Engineer: The target is a NUDIX hydrolase from Alphaproteobacteria: MDKLPLKKVARKAGPGTQFAALCYRRRKGKDHEILLVTTRGTGRWIPPKGWPMKGVSPDKAAAREAWEEAGVVGEVHEVSLGRYSYTREASGDGKGSQEAYIFPLEVLELATTFKEKGQRKVRWFSPRKAAMLVREPKLKKIIRDFDPAKLS

The starting design is a 72-residue minibinder: MKELSEEEKKRIFEKGERLIEEGRYEEALSFAREKLEEMPGYSEDSARFLFDSMTDLLIKAYKLIKEEEAAQ

Predicted structure:
């Protein structure tokens, strides 16, 4: 799948769309790693994600959520890697399927003080392990296919 | 909830720029971290300014530190 420019993501995002960050770090002489957080409900491993923010572009909203949920500070890429469907845990009516667009974010540091500190587990994983831990089939493929060297 | 005036935003942005111009990259990192930690106390508009400007500053400082290390 070709990269999704920011303008296209903004146009296609409807109600119930979230923006996620594929948080990664480069390793000299080694494969990159992926940062995941747990959901507050069932403790499932997911990329940081959240709802659109008024006046904030989708990529910057993803970066802001990564900071709020995991203390991530880094450089978000404005071209999305694609979208995936996920199930909301807190839906009381059983209609929990939603979509998220995910943007690569190179982590430069993890803050020690941030909004949701202590509310979620935050961990680094190999790409293979991260793909195993997330539940969403399209997200597994996005993680498996992700190559930071191809971002330019 | 606090708001930054346009004059305060200008001073914050210009301080970051000056630290970079003067090669004070570790101070730029410290300044950016301090402002990001202050974010939860601000209005959404001010928090957006802080997040955008201070993450940009942090990214720039990291790149310049790396470039200096590679030039040795």
């Amino acid at each position: 799948m070709d990269k999704l420019p920011l303008k296209k993501v903004a146009r296609k995002a409807g109600p119930g769309t979230q923006f996620a960050a594929l948080c990664y770090r480069r390793r000299k002489g080694k494969d990159h790693e992926i940062l995941l957080v747990t959901t507050r409900g069932t403790g499932r491993w997911i990329p940081p994600k959240g709802w659109p923010m008024k006046g904030v572009s989708p990529d910057k909203a993803a970066a802001r959520e990564a900071w709020e949920e995991a203390g991530v500070v880094g450089e978000v890429h404005e071209v999305s890697l694609g979208r995936y469907s996920y199930t909301r845990e807190a839906s009381g009516d059983g209609k929990g399927s939603q979509e998220a667009y995910i943007f690569p974010l190179e982590v430069l540091e993890l803050a020690t003080t941030f909004k949701e500190k202590g509310q979620r587990k935050v961990r680094w994983f190999s790409p293979r392990k991260a793909a195993m831990l997330v539940r969403e089939p399209k997200l597994k493929k996005i993680i498996r296919d992700f190559d930071p060297a191809k971002l330019s | 909830m606090k708001e930054l005036s346009e004059e305060e935003k200008k001073r914050i942005f210009e301080k970051g720029e000056r630290l970079i111009e003067e090669g004070r990259y570790e101070e730029a990192l410290s300044f950016a971290r301090e402002k990001l930690e202050e974010m939860p106390g601000y209005s959404e508009d001010s928090a957006r300014f802080l997040f955008d400007s201070m993450t940009d500053l942090l990214i720039k400082a990291y790149k310049l530190i790396k470039e200096e290390e590679a030039a040795q």

Where do they meet?

Analyst: The binder's second and third helices face a site made of the target's helical Ala63, Arg64 and Trp67, its strand residues Val73 to Glu75, Leu108 and Glu109, and loops carrying Val56 and Thr113 to Lys115. Every structure and binding outcome here is a computed prediction, not a measurement.

Engineer: How does mutating the binder's Phe51 to Gln change affinity?

Analyst: It is predicted to lower it sharply. Phe51, on helix 3, rests against the target's Ala63, Arg64 and Trp67. Gln keeps Arg64 and hydrogen-bonds to the Ala63 backbone but loses Trp67, while binder Leu58 parts from target Leu108. A hydrogen bond seems a poor substitute for aromatic packing here.

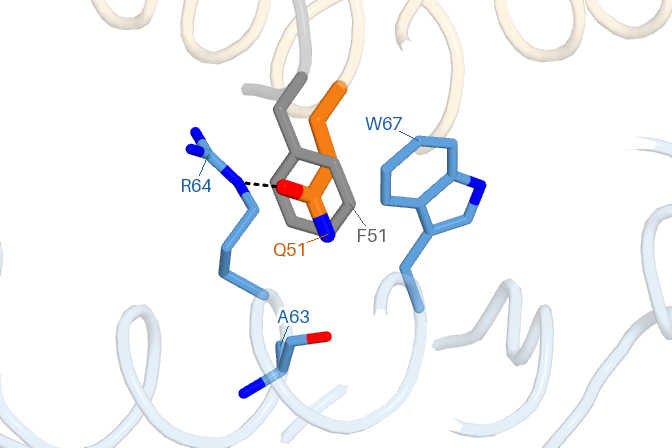
Phe51 to Gln, with the old side chain gray, the new one orange, and target Ala63, Arg64 and Trp67 blue. Only one of the repeated predictions is pictured each time, with dashes for its possible hydrogen bonds; the discussion ignores those that don't recur across predictions.

Engineer: Where does Arg33 to His belong: stronger binder, weaker binder or no change?

Analyst: A much weaker binder, by prediction. Arg33, on helix 2, forms a salt bridge with target Glu109. The shorter, mostly neutral His still touches it but offers a hydrogen bond instead. Binder Leu36, Glu37 and Leu58 also lose their respective contacts with target Val73, Thr113 and Leu108, so the bridge may help seat this whole region.

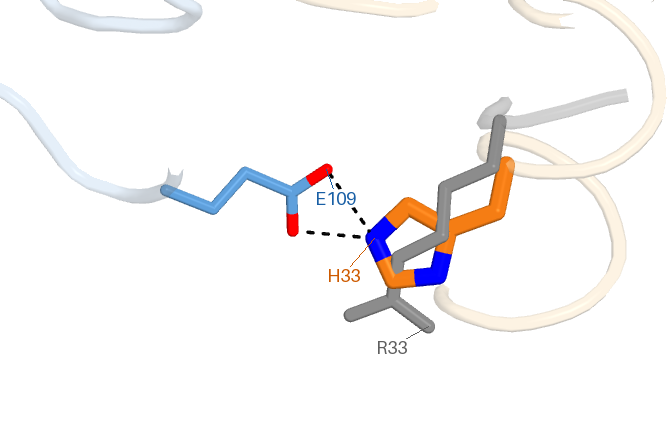
Arg33 to His, beside target Glu109.

Engineer: Is Tyr62 to Glu a gain or a loss for binding?

Analyst: A large predicted loss. Tyr62, on helix 3, lies against target Leu108 and hydrogen-bonds to Glu109. The mutant cannot be placed reliably on the target. Plausibly, it suffers both from losing the ring and from bringing a negative charge near Glu109.

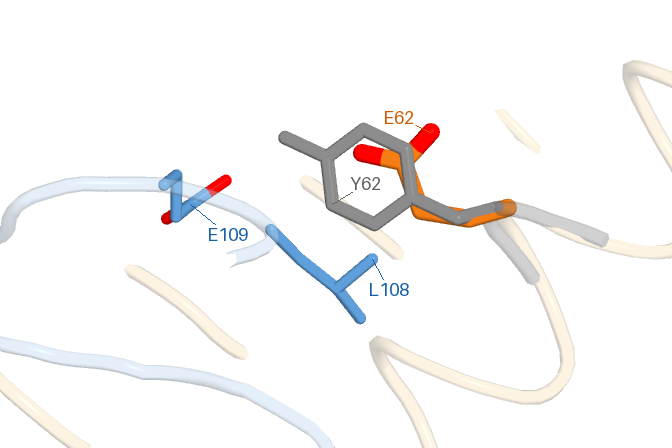
Tyr62 to Glu, with target Leu108 and Glu109.

Engineer: Do Glu44 to Trp and Ile59 to Met together weaken or strengthen the grip?

Analyst: They are expected to weaken it greatly. On helix 3, Glu44 pairs with target Arg64, and Ile59 fits against target Gly74, Glu75 and Leu108. The double mutant has no dependable bound arrangement. The missing charge, the added bulk or the more flexible Met could each contribute, and neither mutation can be singled out.

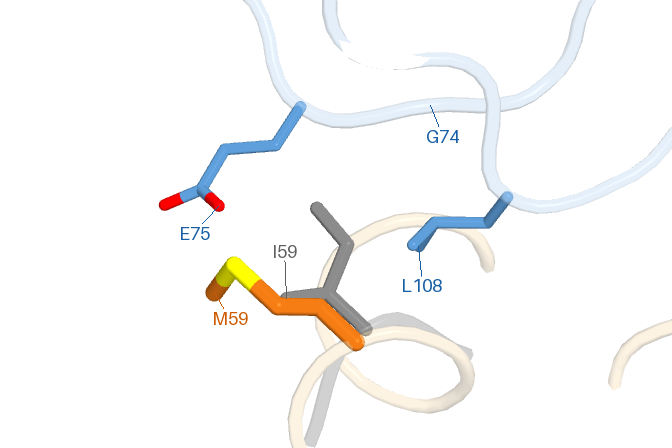
Ile59 to Met, with target Gly74, Glu75 and Leu108.

Engineer: True or false: Leu58 to Glu changes binding very little.

Analyst: False; predicted binding deteriorates badly. Leu58, on helix 3, nestles against target Val73, Leu108 and Glu109. The mutant's placement is uncertain, but burying a carboxylate between hydrophobic side chains and another acid is likely to be costly.

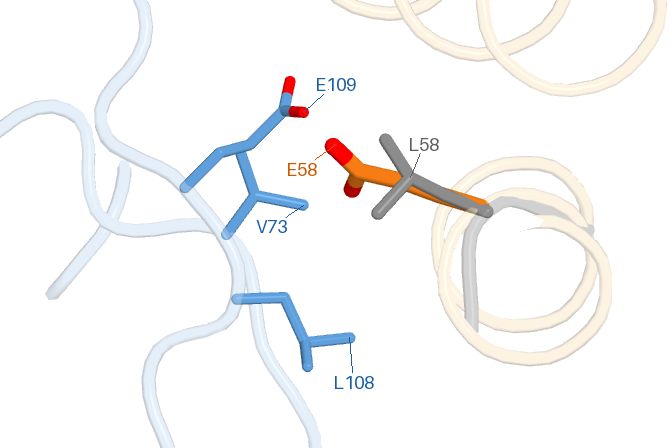
Leu58 to Glu, laid onto the earlier design's pose, with target Val73, Leu108 and Glu109.

Engineer: What does Glu37 to Ala do to affinity?

Analyst: It raises predicted affinity, and this mutant replaces the starting design as the current lead. Both residues touch target Thr113 from helix 2, so the contacts do not explain the gain. Perhaps Ala avoids the cost of partly shielding a charge from water.

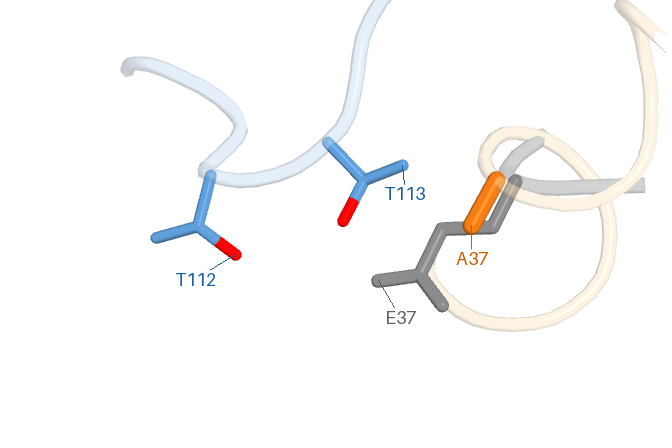
Glu37 to Ala, with target Thr112 and Thr113.

Engineer: Classify Arg48 to Ser with Phe51 to Trp: stronger, weaker or unchanged?

Analyst: Far weaker than the current lead, as modelled. In that lead, Arg48 on helix 3 touches target Val56 and hydrogen-bonds to the Lys54 backbone. Ser trades both for a hydrogen bond to target Arg64. Trp51 keeps the partners Phe had, but binder Leu36 loses target Val73. The lost loop contacts or the larger ring could be responsible.

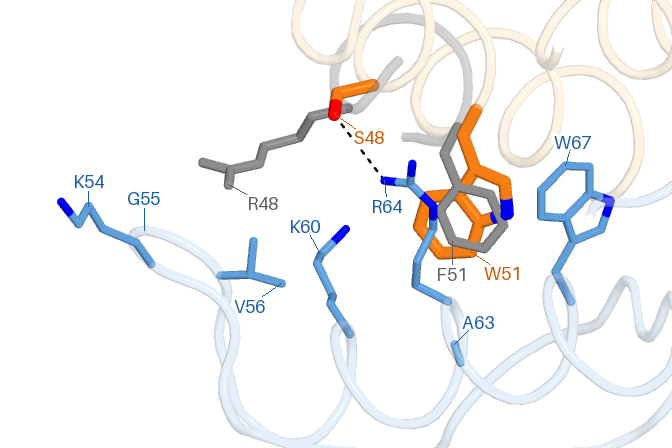
Arg48 to Ser and Phe51 to Trp, with target residues including Lys54, Val56, Ala63, Arg64 and Trp67.

Engineer: Is Phe51 to Trp with Leu58 to Glu a gain or a loss?

Analyst: A heavy computed loss. Phe51 normally covers the target helix and Leu58 the strands, and with both changed no credible complex emerges. Leu58 to Glu is damaging alone in the starting design and may suffice here, so this says little about Trp itself.

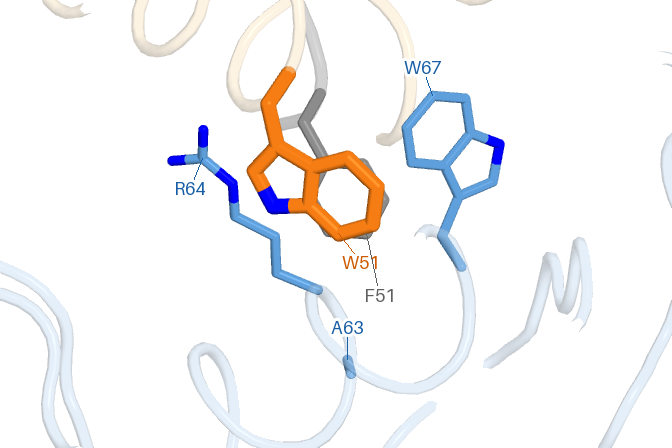
Phe51 to Trp, with target Ala63, Arg64 and Trp67.

Engineer: Does Pro40 to Leu loosen or tighten the grip?

Analyst: It tightens the predicted grip, and Leu40 joins Ala37 in the current lead. Pro40, on helix 2, touches target Trp67, whereas Leu reaches Phe114 and Lys115 in the target loop. The longer hydrophobic side chain probably suits the aromatic ring and the lysine's hydrocarbon stem.

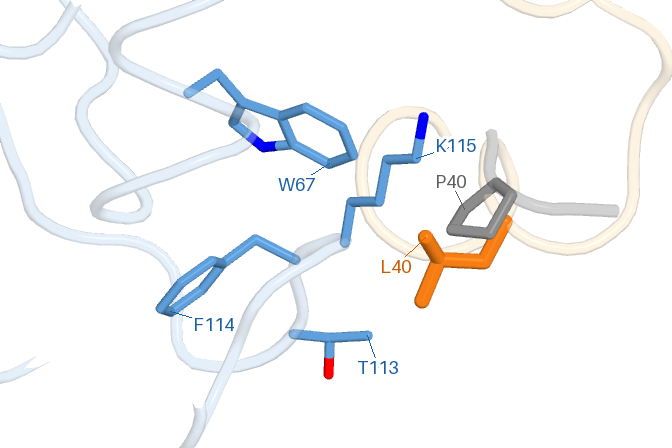
Pro40 to Leu, with target Trp67, Thr113, Phe114 and Lys115.

Engineer: True or false: Leu40 to Asp makes little difference.

Analyst: False; modelled binding declines. Asp gives up target Phe114 and only grazes Lys115, forming no salt bridge despite the opposite charges. That suggests nonpolar reach matters more here than charge, and Leu stays.

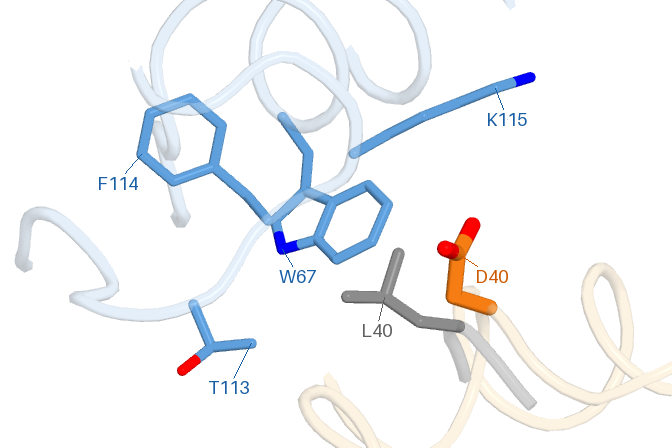
Leu40 to Asp, with target Trp67, Thr113, Phe114 and Lys115.

Engineer: How does Ile59 to Val affect affinity?

Analyst: It is predicted to leave it about the same. Val meets target Gly74, Glu75 and Leu108 just as Ile does. Both are beta-branched and hydrophobic, and the extra carbon of Ile appears dispensable. The current lead keeps Ile.

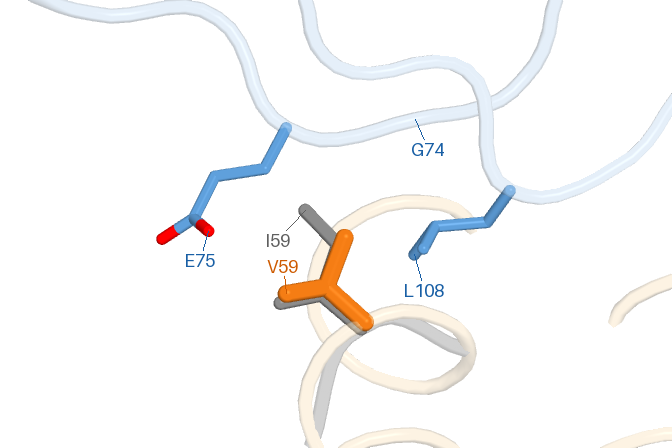
Ile59 to Val, with target Gly74, Glu75 and Leu108.

Engineer: Which bin takes Ala47 to Asp: stronger, weaker or no change?

Analyst: Weaker, by prediction. Ala47, on helix 3, only brushes target Arg64, and Asp forms a salt bridge with it. However, binder Glu44 loses its own bridge to that arginine, while binder Ala37 and Arg48 slip off target Thr113 and Val56. The new acid seems to compete for a partner that is already taken.

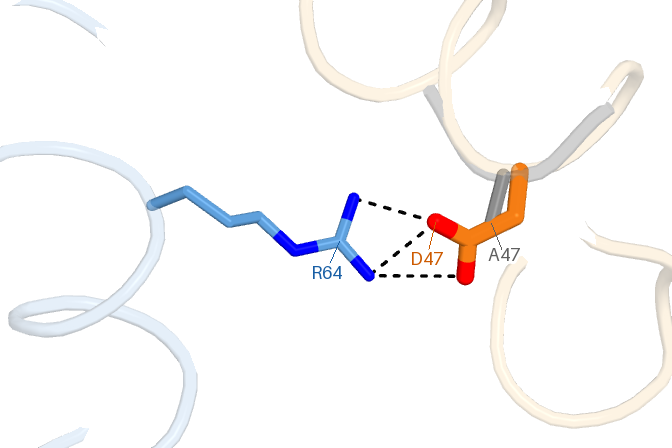
Ala47 to Asp, beside target Arg64.

Engineer: Does binding gain or lose from Lys63 to Val?

Analyst: It is expected to lose a great deal. Lys63, on helix 3, makes a salt bridge with target Glu75, whereas the short, uncharged Val holds no lasting contact with the target. That charge pair probably secures this end of the interface.

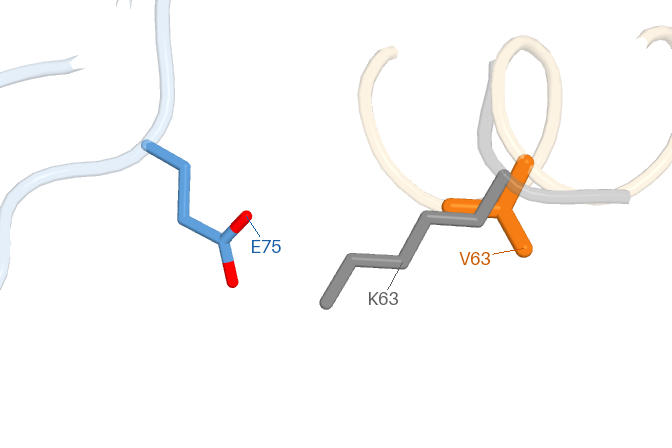
Lys63 to Val, beside target Glu75.

Engineer: Does Glu44 to Arg strengthen or weaken the hold?

Analyst: It weakens the modelled hold. The salt bridge to target Arg64 disappears, the new Arg finds no stable partner, and binder Arg48 loses its hydrogen bond to the target's Lys54 backbone. Repulsion between the like charges at binder 44 and target 64 may add to the cost.

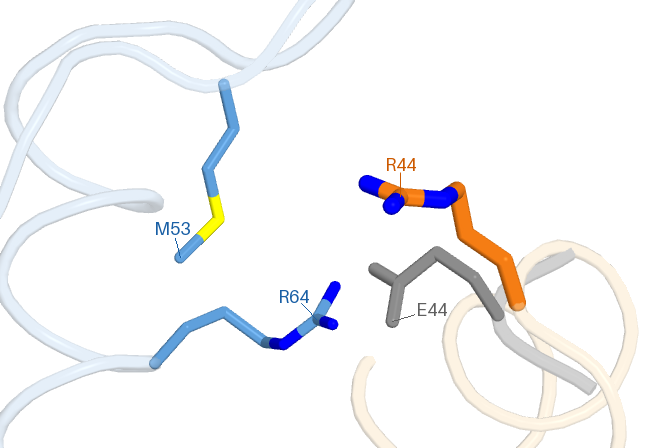
Glu44 to Arg, with target Met53 and Arg64.

Engineer: True or false: Met39 to Ser with Arg48 to Gln leaves binding much as it is.

Analyst: False; predicted binding improves, and both mutations enter the current lead. Met39, on helix 2, leans on target Trp67, which Ser scarcely reaches. Gln48 drops the bond to target Lys54 but keeps Val56 and gains a hydrogen bond to Arg64. Ser48 in the earlier pair also bonds to Arg64 but lacks Val56, so doing both may be what helps. Neither mutation appears alone, however, so the credit cannot be divided.

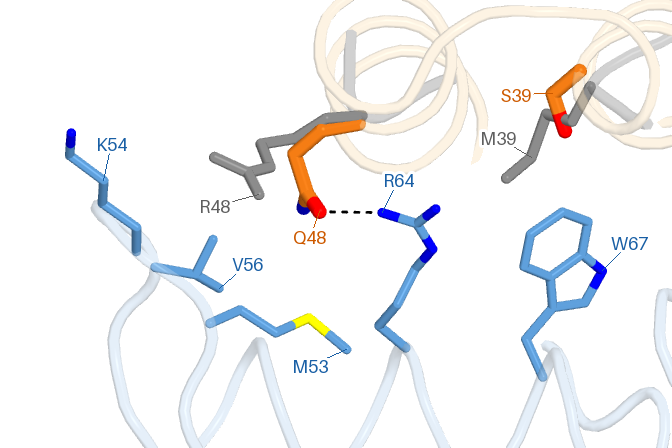
Met39 to Ser and Arg48 to Gln, with target Met53, Lys54, Val56, Arg64 and Trp67.

Engineer: How does Leu40 to Ile change affinity?

Analyst: Computed affinity stays about level, so Leu remains. In the current lead, Leu40 touches target Trp67, Thr113, Phe114 and Lys115, while Ile keeps only Thr113 and Phe114. Set beside Pro and Asp, which both miss Phe114, this suggests that packing against that ring is the important part.

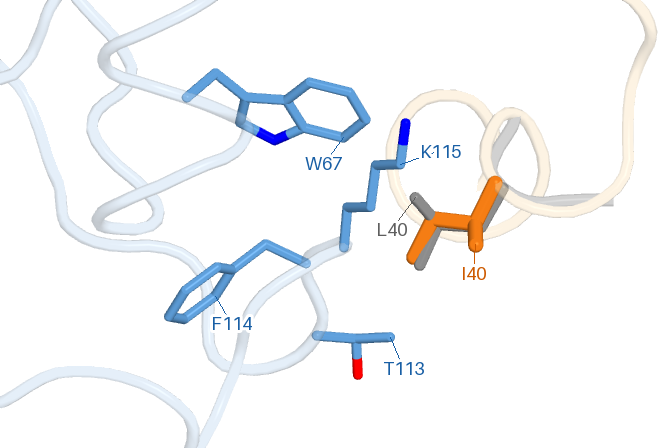
Leu40 to Ile, with target Trp67, Thr113, Phe114 and Lys115.

Engineer: Which design is best overall?

Analyst: The one carrying Glu37 to Ala, Met39 to Ser, Pro40 to Leu and Arg48 to Gln. It is predicted to bind far better than the starting design, with a confidently modelled interface. Its sequence is: MKELSEEEKKRIFEKGERLIEEGRYEEALSFAREKLAESLGYSEDSAQFLFDSMTDLLIKAYKLIKEEEAAQ

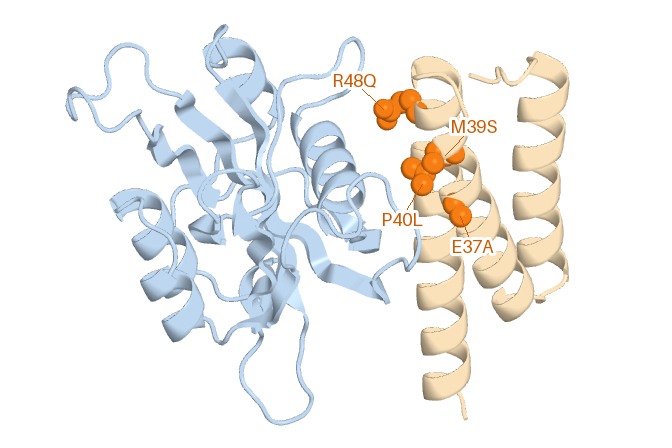
The whole final complex, with the target pale blue, the binder pale orange, and side chains that differ from the start as orange spheres.

Engineer: What does this target want from a binder?

Analyst: The predictions favor a hydrophobic face on helix 3: Phe51 against the target helix at Trp67, then Leu58, Ile or Val at 59, and Tyr62 over the target strands around Leu108. They favor matched charges around that face, with binder Arg33, Glu44 and Lys63 meeting target Glu109, Arg64 and Glu75 respectively. On helix 2 they prefer Ala to Glu at 37, and Leu or Ile at 40, facing target Phe114. Ser39 and Gln48 are favored as a pair.

They argue against acids at binder positions 40, 47, 58 and 62, against Gln at 51, and against giving up any of those salt bridges. Trp at 44 or 51, Ser at 48 and Met at 59 appear only in double mutants predicted to bind much worse, so their individual effects remain unknown.